Design review of a nanobody against a PqqD family protein

The target is a PqqD family protein from Cyanophyceae, with the sequence: MLNSSHIKPQILPDHAVALVPHILMQDVADETALLNLQTEKYFSQNAIATEMLSVLTESDSIAAAYDLLLERYEVTPERLKQDLLSFIEQLLKAELIELQMRT

The starting nanobody, numbered sequentially along its chain, is: EVQLVESGGGVVQPGGSLRLSCAASGFTFDKSPNYWYRQAAGIERELIARIYGGDRIYYVDSVKGRFTISRDNSENTMYLQMNSLRAEDTGLYYCAKAEEGPFGLFGEFIWGQGTLVTVSS

Predicted structure:
Amino acid sequence: MLNSSHIKPQILPDHAVALVPHILMQDVADETALLNLQTEKYFSQNAIATEMLSVLTESDSIAAAYDLLLERYEVTPERLKQDLLSFIEQLLKAELIELQMRT
Amino acid sequence: EVQLVESGGGVVQPGGSLRLSCAASGFTFDKSPNYWYRQAAGIERELIARIYGGDRIYYVDSVKGRFTISRDNSENTMYLQMNSLRAEDTGLYYCAKAEEGPFGLFGEFIWGQGTLVTVSS
């Protein structure tokens, strides 16, 4: 069960994750550089974070992304839940993603 | 206070060379990715090169083989050696660092003020 209690808006397992509009992304070797054209802020991601963001945005829900990541990595369910929620919180704070209700 | 100061820009003829410096204070270069970007008028900043760790260097194709990024940790300074300069290399050149964050997301970037490079005959 994902822990959704500590940010605004709340993060729920049935939410979908989408990049906000106007994100430019560029591969930089094994990393990704990101630019939010609206905020004019720049970021980068290492290889693991790049995959986590890709899985989040390509999955139907956070719960589906969690299940897929749990299959791919040697990690306990509790550790992955904690890390995934913290990562989503960081992405929201950076204004790189938005949460959507799954249809 | 974290600060980056670029220097070494100027006017140079096509085919010429310049060496840019980026002096850092308030942090050390070895803990996060560090970048050179440039900006021509009217567009967003363009990545040129990145250095991270001891030897993880990247160049965009348009400068590969002409530009060399390097770092001197004892002087806390990053460099960009620019050779075989072309008119399209004209622009404001910025150094930047990504603030190290958890979970492999680095940023928001911290920027210097920029140093102007003009390639013209």
């Amino acid at each position: 069960m994902l822990n959704s209690s500590h940010i605004k808006p709340q993060i729920l397992p049935d939410h979908a994750v989408a990049l906000v509009p106007h994100i430019l992304m560029q591969d930089v070797a094994d990393e990704t550089a990101l630019l939010n054209l609206q905020t004019e802020k720049y970021f980068s991601q290492n290889a693991i974070a790049t995959e986590m963001l890709s899985v989040l945005t390509e999955s139907d829900s956070i719960a589906a992304a969690y299940d897929l990541l749990l299959e791919r990595y040697e990690v306990t369910p509790e550790r992955l839940k904690q890390d995934l929620l913290s990562f989503i919180e960081q992405l929201l704070k950076a204004e790189l993603i938005e949460l959507q209700m799954r249809t | 206070e974290v600060q980056l100061v670029e220097s070494g820009g100027g006017v140079v003829q096509p085919g010429g060379s310049l060496r840019l410096s980026c002096a850092a204070s308030g942090f050390t270069f070895d803990k996060s990715p560090n970048y050179w970007y440039r900006q021509a008028a009217g567009i967003e900043r363009e990545l040129i090169a990145r250095i991270y760790g001891g030897d993880r260097i990247y160049y965009v194709d348009s400068v590969k083989g002409r530009f060399t990024i390097s770092r001197d940790n004892s002087e806390n300074t990053m460099y960009l050696q620019m050779n075989s300069l072309r008119a399209e290399d004209t622009g404001l050149y910025y150094c930047a660092k990504a603030e190290e964050g958890p979970f492999g997301l680095f940023g928001e970037f911290i920027w210097g003020q920029g140093t102007l490079v003009t390639v013209s005959s």

All structures and binding outcomes described here are computed predictions, not measurements.

The first mutant carries Tyr58→Arg in the binder's CDR2 and Phe103→Trp in CDR3. Honestly, it looks like a step backward in predicted binding. In the starting design, Tyr58 rests on target Val28 and Ala29, and Phe103 lies along a target helix at Asp83 and Ser86. The mutant cannot be placed reliably, so its contacts are unknown, though a charge beside nonpolar residues or an oversized ring could be at fault. The starting design remains the baseline.

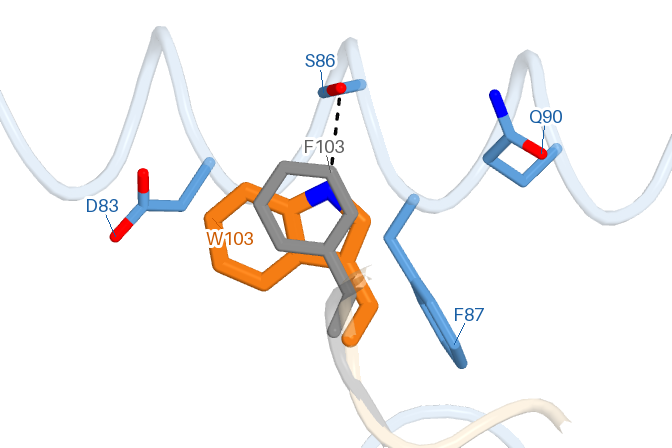
Phe103→Trp near target Asp83, Ser86, Phe87 and Gln90, with the old side chain gray, the new one orange and target residues blue. In every panel, a dashed line is a polar contact in that particular model; the description keeps to bonds found in a majority of the models.

Leu105→Asp and Phe109→Ile both fall in CDR3. One would expect this mutant to bind far more tightly than the baseline. Leu105 lies against target Gln45 and Gln90, whereas Asp105 hydrogen-bonds to target Asn46 through side chain and backbone, taking over the backbone bond from binder Gly104. Ile109 keeps the backbone bond to target Tyr42 but no longer reaches Ser44.

The surrounding loop also shifts: binder Phe106 leaves target Ser44 for Phe43 and Phe87, and binder Phe103 reaches target Met52. Better burial of these rings may contribute, but neither mutation can be credited alone. Both enter the baseline.

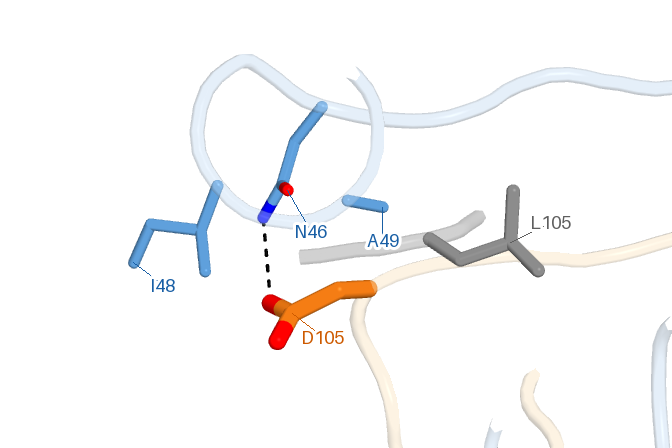
Leu105→Asp near target Asn46, Ile48 and Ala49, with the old binder superimposed on the new pose.

Following Gly101→Pro, Phe103→Met and Asp105→Gly, the target is predicted to be bound about as well as by the baseline. Pro101 gives up a faint contact with target Gln90. Met103 keeps target Asp83 but loses Met52 and Phe87, and Gly105 retains only the backbone bond to target Asn46. The contacts do not explain why these losses cost so little, although the aspartate side chain appears dispensable in this combination. The baseline is unchanged.

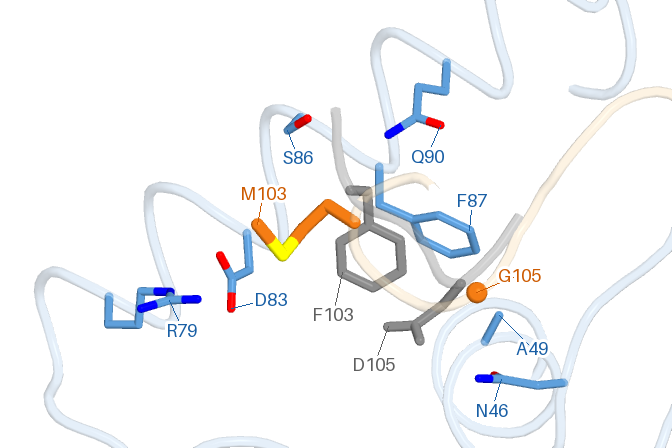
Phe103→Met and Asp105→Gly, with target residues including Asn46, Asp83 and Phe87.

The next mutant combines Pro33→Lys in CDR1, Tyr58→Phe in CDR2 and Ala98→Phe in CDR3. As modelled, it looks like an improvement. Where Pro33 only grazes target Glu31, Lys33 forms a salt bridge with it. Phe98 settles against target Ser44, which alanine hardly reaches, while binder Tyr35 gives up its hydrogen bond to that serine and leans on target Glu31. Phe58 covers target Val28 and Ala29 as tyrosine does, so that contact needs no hydroxyl. Charge pairing and fuller packing plausibly share the gain, and all three mutations join the baseline.

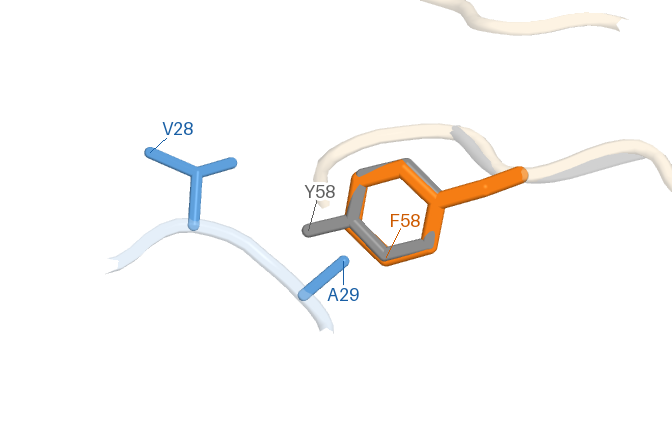
Tyr58→Phe beside target Val28 and Ala29, with the old binder superimposed on the new pose.

With Lys33→Ala and Phe103→Gly, one would expect far weaker binding than with the baseline. Ala33 loses the salt bridge to target Glu31, and binder Tyr35 lets go of that glutamate too. In the baseline, Phe103 now nestles among target Ala49, Met52, Asp83, Ser86 and Phe87, with its backbone bonded to Gln90; glycine holds none of these. A charge pair and a hydrophobic contact vanish together, so their costs cannot be separated. Neither mutation is kept.

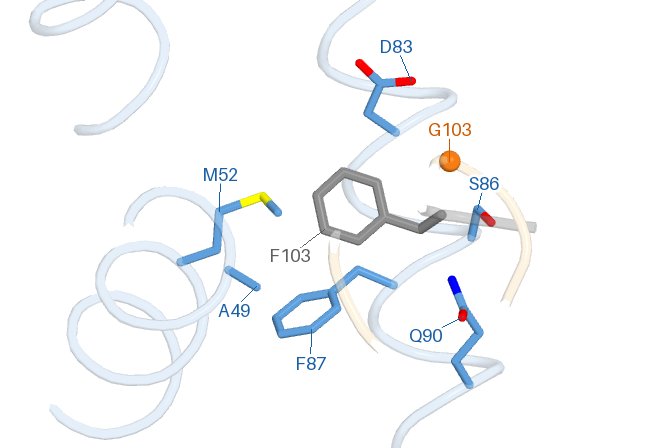
Phe103→Gly among target Ala49, Met52, Asp83, Ser86, Phe87 and Gln90.

After Pro102→Thr, Phe106→Leu and Ile109→Leu, predicted binding is worse than the baseline's. Phe106 occupies a largely hydrophobic pocket formed by target Phe43, Gln45, Phe87, Gln90, Leu91, Ala94 and Leu96, and the smaller leucine misses Phe43, Ala94 and Leu96. Leu109 holds target Tyr42 but loses Phe43 and Ser44. The backbones at 102 and 106 gain hydrogen bonds to target Gln90, apparently too little to repay the thinner packing. The baseline stands.

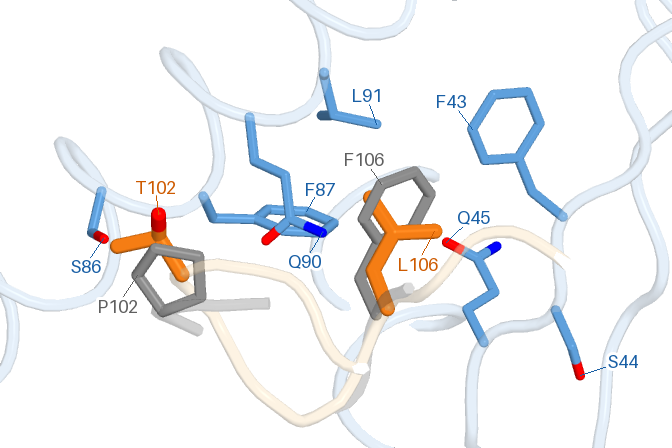
Phe106→Leu and Pro102→Thr, with target residues including Phe43, Phe87, Gln90 and Leu91.

Phe98→Glu, Phe103→Gly and Phe106→Ile together look, frankly, like a large step backward in the prediction. Glu98 trades packing against target Ser44 for a hydrogen bond, and Gly103 merely brushes target Gln90. Ile106 stays in the pocket but loses target Gln45, Ala94 and Leu96. Removing so much aromatic surface from CDR3 probably outweighs the new framework contacts, such as binder Tyr37 against target Tyr42. The mutant is dropped.

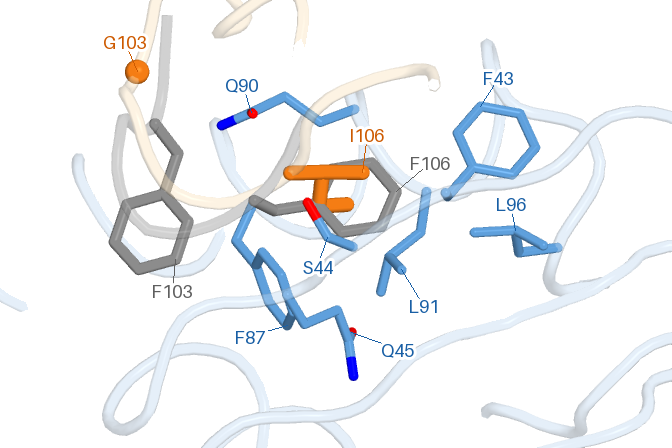
Phe106→Ile and Phe103→Gly, with target residues including Phe43, Gln45, Phe87 and Leu96.

The mutant with Arg50→Asn in CDR2 and Gly107→Asn in CDR3 is expected to bind much more weakly than the baseline. Arg50 forms salt bridges with target Asp30 and Glu31, and Gly107 pairs its backbone with that of target Ser44. No dependable complex emerges for the mutant. A short, neutral side chain cannot replace the arginine's charge, and a side chain at 107 may crowd the target strand. The baseline stays.

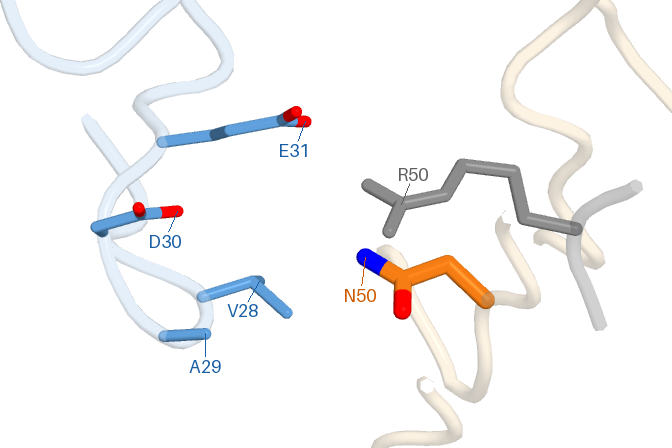
Arg50→Asn near target Val28, Ala29, Asp30 and Glu31.

Following Tyr35→Phe, Phe103→Asn and Asp105→Ser, the target is predicted to be bound far worse than by the baseline. Without its hydroxyl, CDR1 residue 35 loses hold of target Glu31, and the small, polar Asn103 only skims the helix that phenylalanine covers. Ser105 preserves the hydrogen bonds to target Asn46, which makes the other two mutations the likelier causes. None is carried forward.

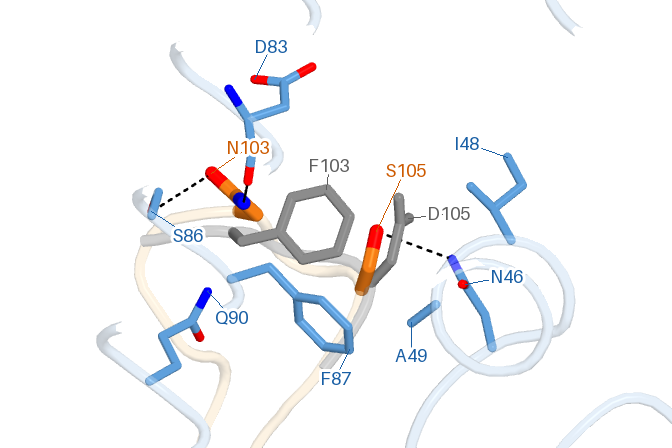
Phe103→Asn and Asp105→Ser, with target residues including Asn46, Asp83, Phe87 and Gln90.

Combining Tyr35→Trp, Arg50→Gln and Ile109→Val looks like a major setback in computed binding. In the baseline, Tyr35 and Arg50 converge on target Glu31, and Ile109 lies across target Tyr42, Phe43 and Ser44. The mutant's position is too uncertain to read contacts from. Losing both hydroxyl and positive charge at the acidic patch is a plausible cause, and the shorter valine may add to it. The baseline is retained.

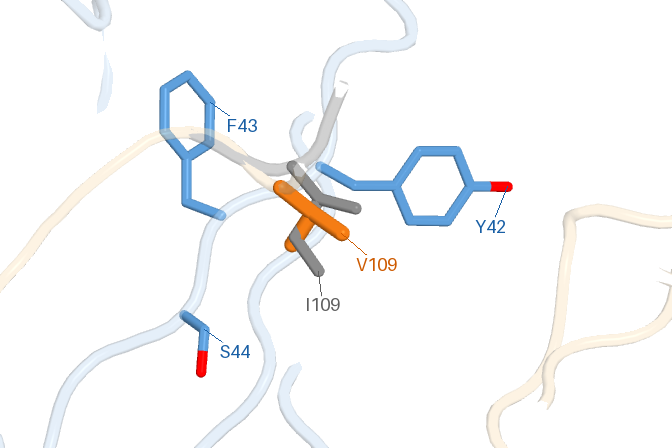
Ile109→Val beside target Tyr42, Phe43 and Ser44.

One would expect the Phe98→Glu, Phe103→Gln and Phe106→Met mutant to bind more weakly than the baseline. Glu98 again hydrogen-bonds to target Ser44, and binder Tyr35 switches from target Glu31 to that serine. Gln103 bonds to the backbone of target Asp83 and still touches Ser86, while Met106 keeps only target Phe43, Gln45 and Leu91. These flexible side chains may partly stand in for the rings, since the loss is milder than with Gly103 and Ile106 alongside the same Glu98. The baseline does not change.

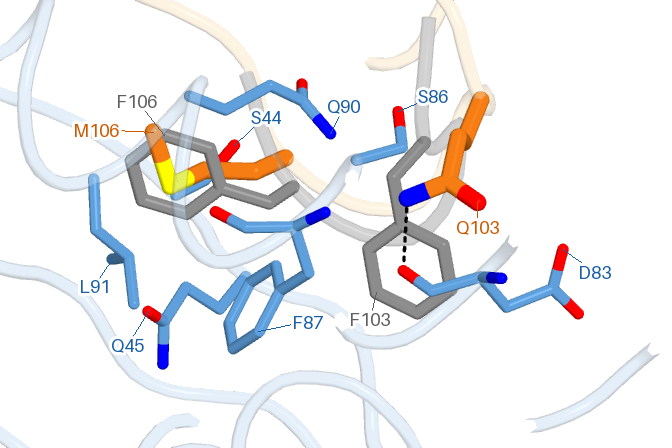
Phe106→Met and Phe103→Gln, with target residues including Gln45, Asp83, Ser86 and Leu91.

After Phe58→Asp, Phe103→Gly and Phe106→Ile, modelled binding falls far below the baseline's. Asp58 keeps target Ala29, loses Val28 and brings a negative charge close to Asp30. Gly103 has no lasting contact, and Ile106 reaches only target Gln45, Phe87 and Gln90. Repulsion may compound the lost packing, though the same two CDR3 mutations also feature in a large loss without Asp58. The mutant is set aside.

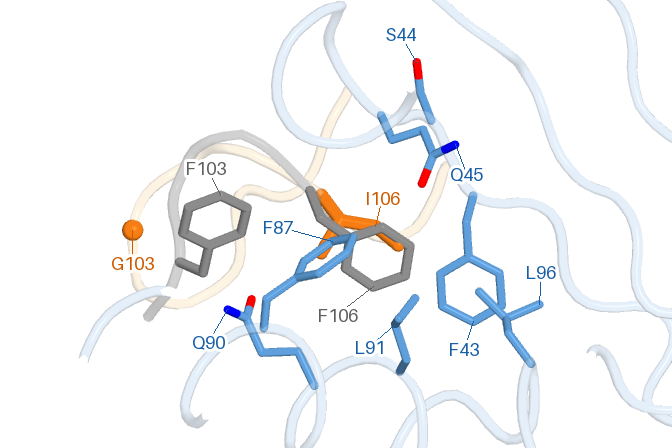
Phe106→Ile and Phe103→Gly, with target residues including Gln45, Phe87, Gln90 and Leu91.

Phe106→His and Gly107→Thr alter neighbouring CDR3 residues. Honestly, the prediction looks like a long step backward. The baseline uses this pair to fill the hydrophobic pocket and bond to the backbone of target Ser44, and the mutant finds no convincing fit. Histidine may be too polar for the pocket, and a branched threonine may disturb the backbone shape that glycine allows. Neither is adopted.

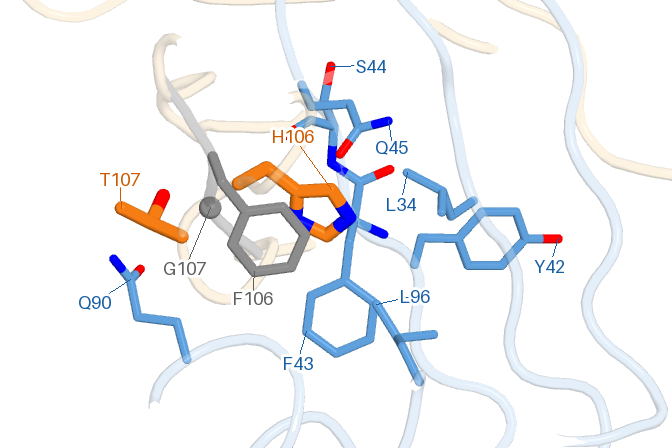
Phe106→His and Gly107→Thr overlaid on the baseline pose, with target residues including Phe43, Ser44 and Gln45.

With Arg50→Tyr, Phe106→Tyr and Glu108→Leu, one would expect a far looser hold on the target than the baseline has. The original residues pair with target Asp30 and Glu31, fill the pocket and lean on target Phe43, respectively. The new contacts cannot be assigned with confidence. Tyrosine removes the charge at 50 and would bring a hydroxyl into mostly nonpolar surroundings at 106, either of which could hurt. The baseline remains.

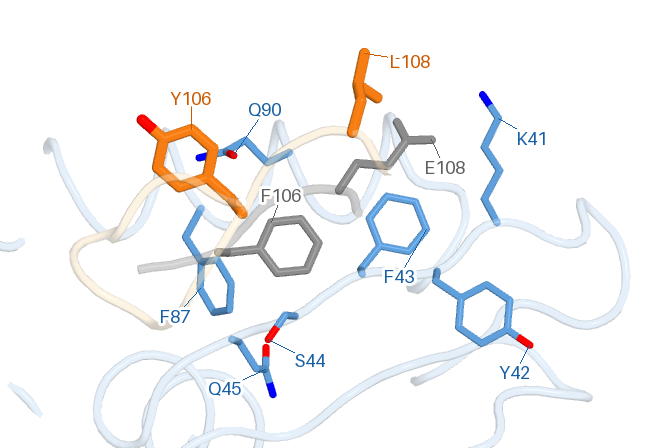
Phe106→Tyr and Glu108→Leu overlaid on the baseline pose, with target residues including Lys41, Phe43 and Phe87.

Following Gly101→Asn and Glu108→Phe, the target is predicted to be bound much worse than by the baseline. Gly101 only grazes target Gln90 and Glu108 rests against target Phe43, modest contacts that do not explain so large a loss. The mutant has no trustworthy bound arrangement, and an effect on the shape of CDR3 is only a guess. Both mutations are discarded.

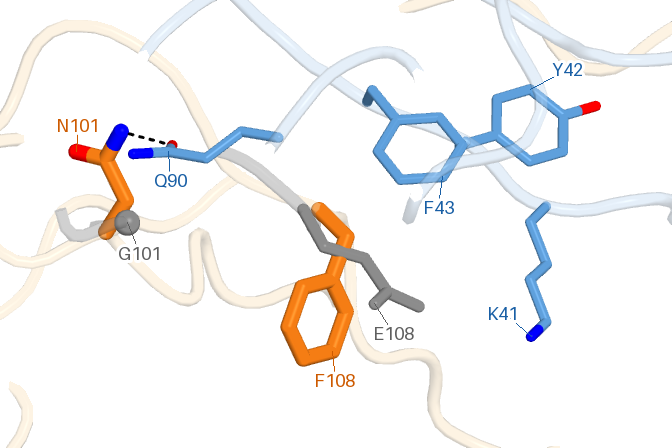
Glu108→Phe and Gly101→Asn near target Lys41, Tyr42, Phe43 and Gln90.

The Arg50→Asp, Pro102→His and Ile109→Phe mutant looks like a steep decline in predicted binding. Its placement is unresolved, but Asp50 would present a negative charge to target Asp30 and Glu31, where arginine forms salt bridges. His102 replaces a rigid proline resting on target Gln90, and Phe109 restores the starting residue beside target Tyr42. The charge reversal is the natural suspect, though it is not isolated. The baseline holds.

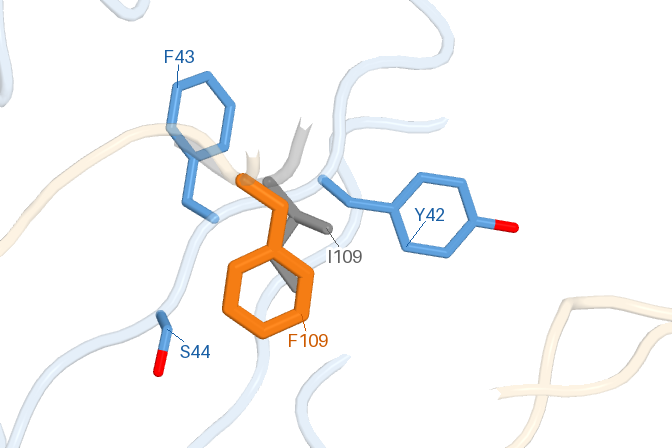
Ile109→Phe beside target Tyr42, Phe43 and Ser44.

One would expect Gly101→Thr, Asp105→Leu and Glu108→Met to weaken binding greatly relative to the baseline. No reliable complex shows the new contacts. Leucine, the starting residue at 105, cannot supply the side-chain hydrogen bond to target Asn46. This mutant also again replaces both Gly101, near target Gln90, and Glu108, against target Phe43, so one of them may matter more than its contacts suggest. Nothing is carried forward.

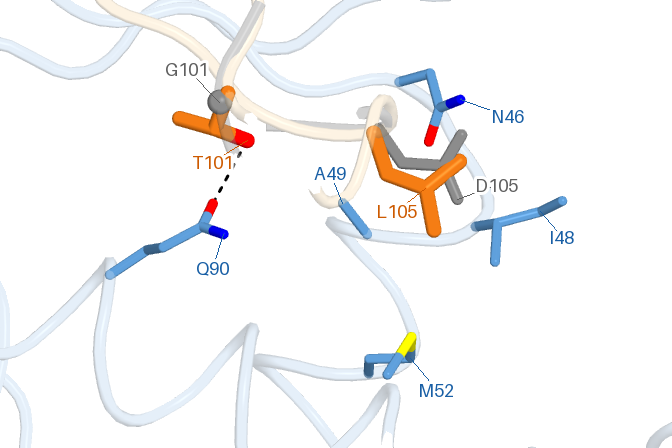
Asp105→Leu and Gly101→Thr near target Asn46, Ile48, Ala49, Met52 and Gln90.

After Phe98→His and Asp105→Pro, computed binding is far poorer than the baseline's. His98 scarcely reaches target Ser44, which phenylalanine covers. Pro105 keeps the backbone bond to target Asn46 but loses the other contacts with it. Glycine does the same in an earlier mutant with no net penalty, so proline's rigidity or the looser fit at 98 is the more likely cause. The baseline is kept.

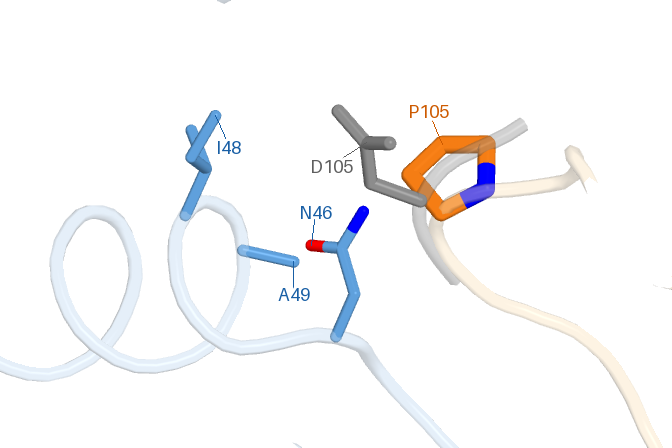
Asp105→Pro near target Asn46, Ile48 and Ala49.

Phe98→Asp with Phe103→Leu looks, as modelled, like a large step backward. Asp98 hydrogen-bonds to target Ser44 in place of the ring's packing, and Leu103 retains only target Asp83. The acidic patch loosens as well, with binder Tyr35 leaving target Glu31 and binder Arg50 losing its salt bridge to target Asp30. An acid at 98 may unsettle that network, since both Glu98 mutants also pull Tyr35 away. Neither mutation is kept.

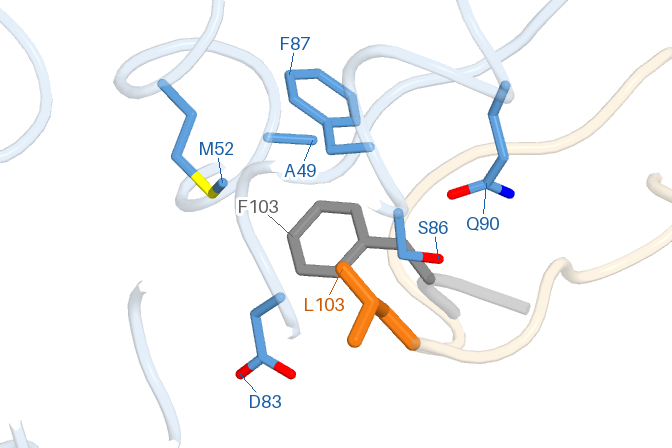
Phe103→Leu among target Ala49, Met52, Asp83, Ser86, Phe87 and Gln90.

The best design overall carries Pro33→Lys, Tyr58→Phe, Ala98→Phe, Leu105→Asp and Phe109→Ile. It has a confidently modelled interface and is predicted to bind far better than the start. Its sequence is: EVQLVESGGGVVQPGGSLRLSCAASGFTFDKSKNYWYRQAAGIERELIARIYGGDRIFYVDSVKGRFTISRDNSENTMYLQMNSLRAEDTGLYYCAKFEEGPFGDFGEIIWGQGTLVTVSS

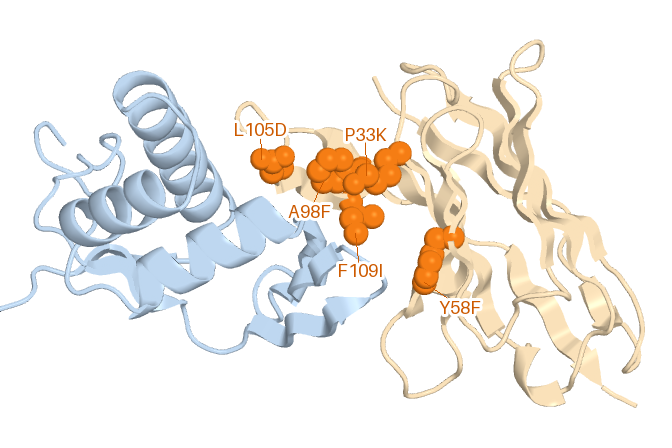
The whole final complex, with the target pale blue, the binder pale orange and side chains that differ from the start as orange spheres.

The predictions favor a CDR3 that runs along the target's strand, with the backbones of binder residues 105, 107 and 109 bonded to target Asn46, Ser44 and Tyr42. Aspartate, glycine and isoleucine are the preferred residues there, though glycine at 105 is tolerated in one combination. They also favor phenylalanine at binder 106, in the pocket around target Phe43, Phe87 and Leu91; at 103, against target Met52 and Phe87; and at 98, over target Ser44. Methionine is the only replacement at 103 seen without a net loss, and only on an earlier baseline.

At target Asp30 and Glu31, the predictions favor positive charge and a hydrogen-bond donor, supplied by binder Lys33, Arg50 and Tyr35, with an uncharged ring at binder 58 covering target Val28 and Ala29. They disfavor acids at binder 50, 58 or 98, small or polar replacements for the CDR3 rings, and combinations that replace binder Gly107 or Glu108. Every mutant changes several residues, so each of these preferences is an inference from combined effects.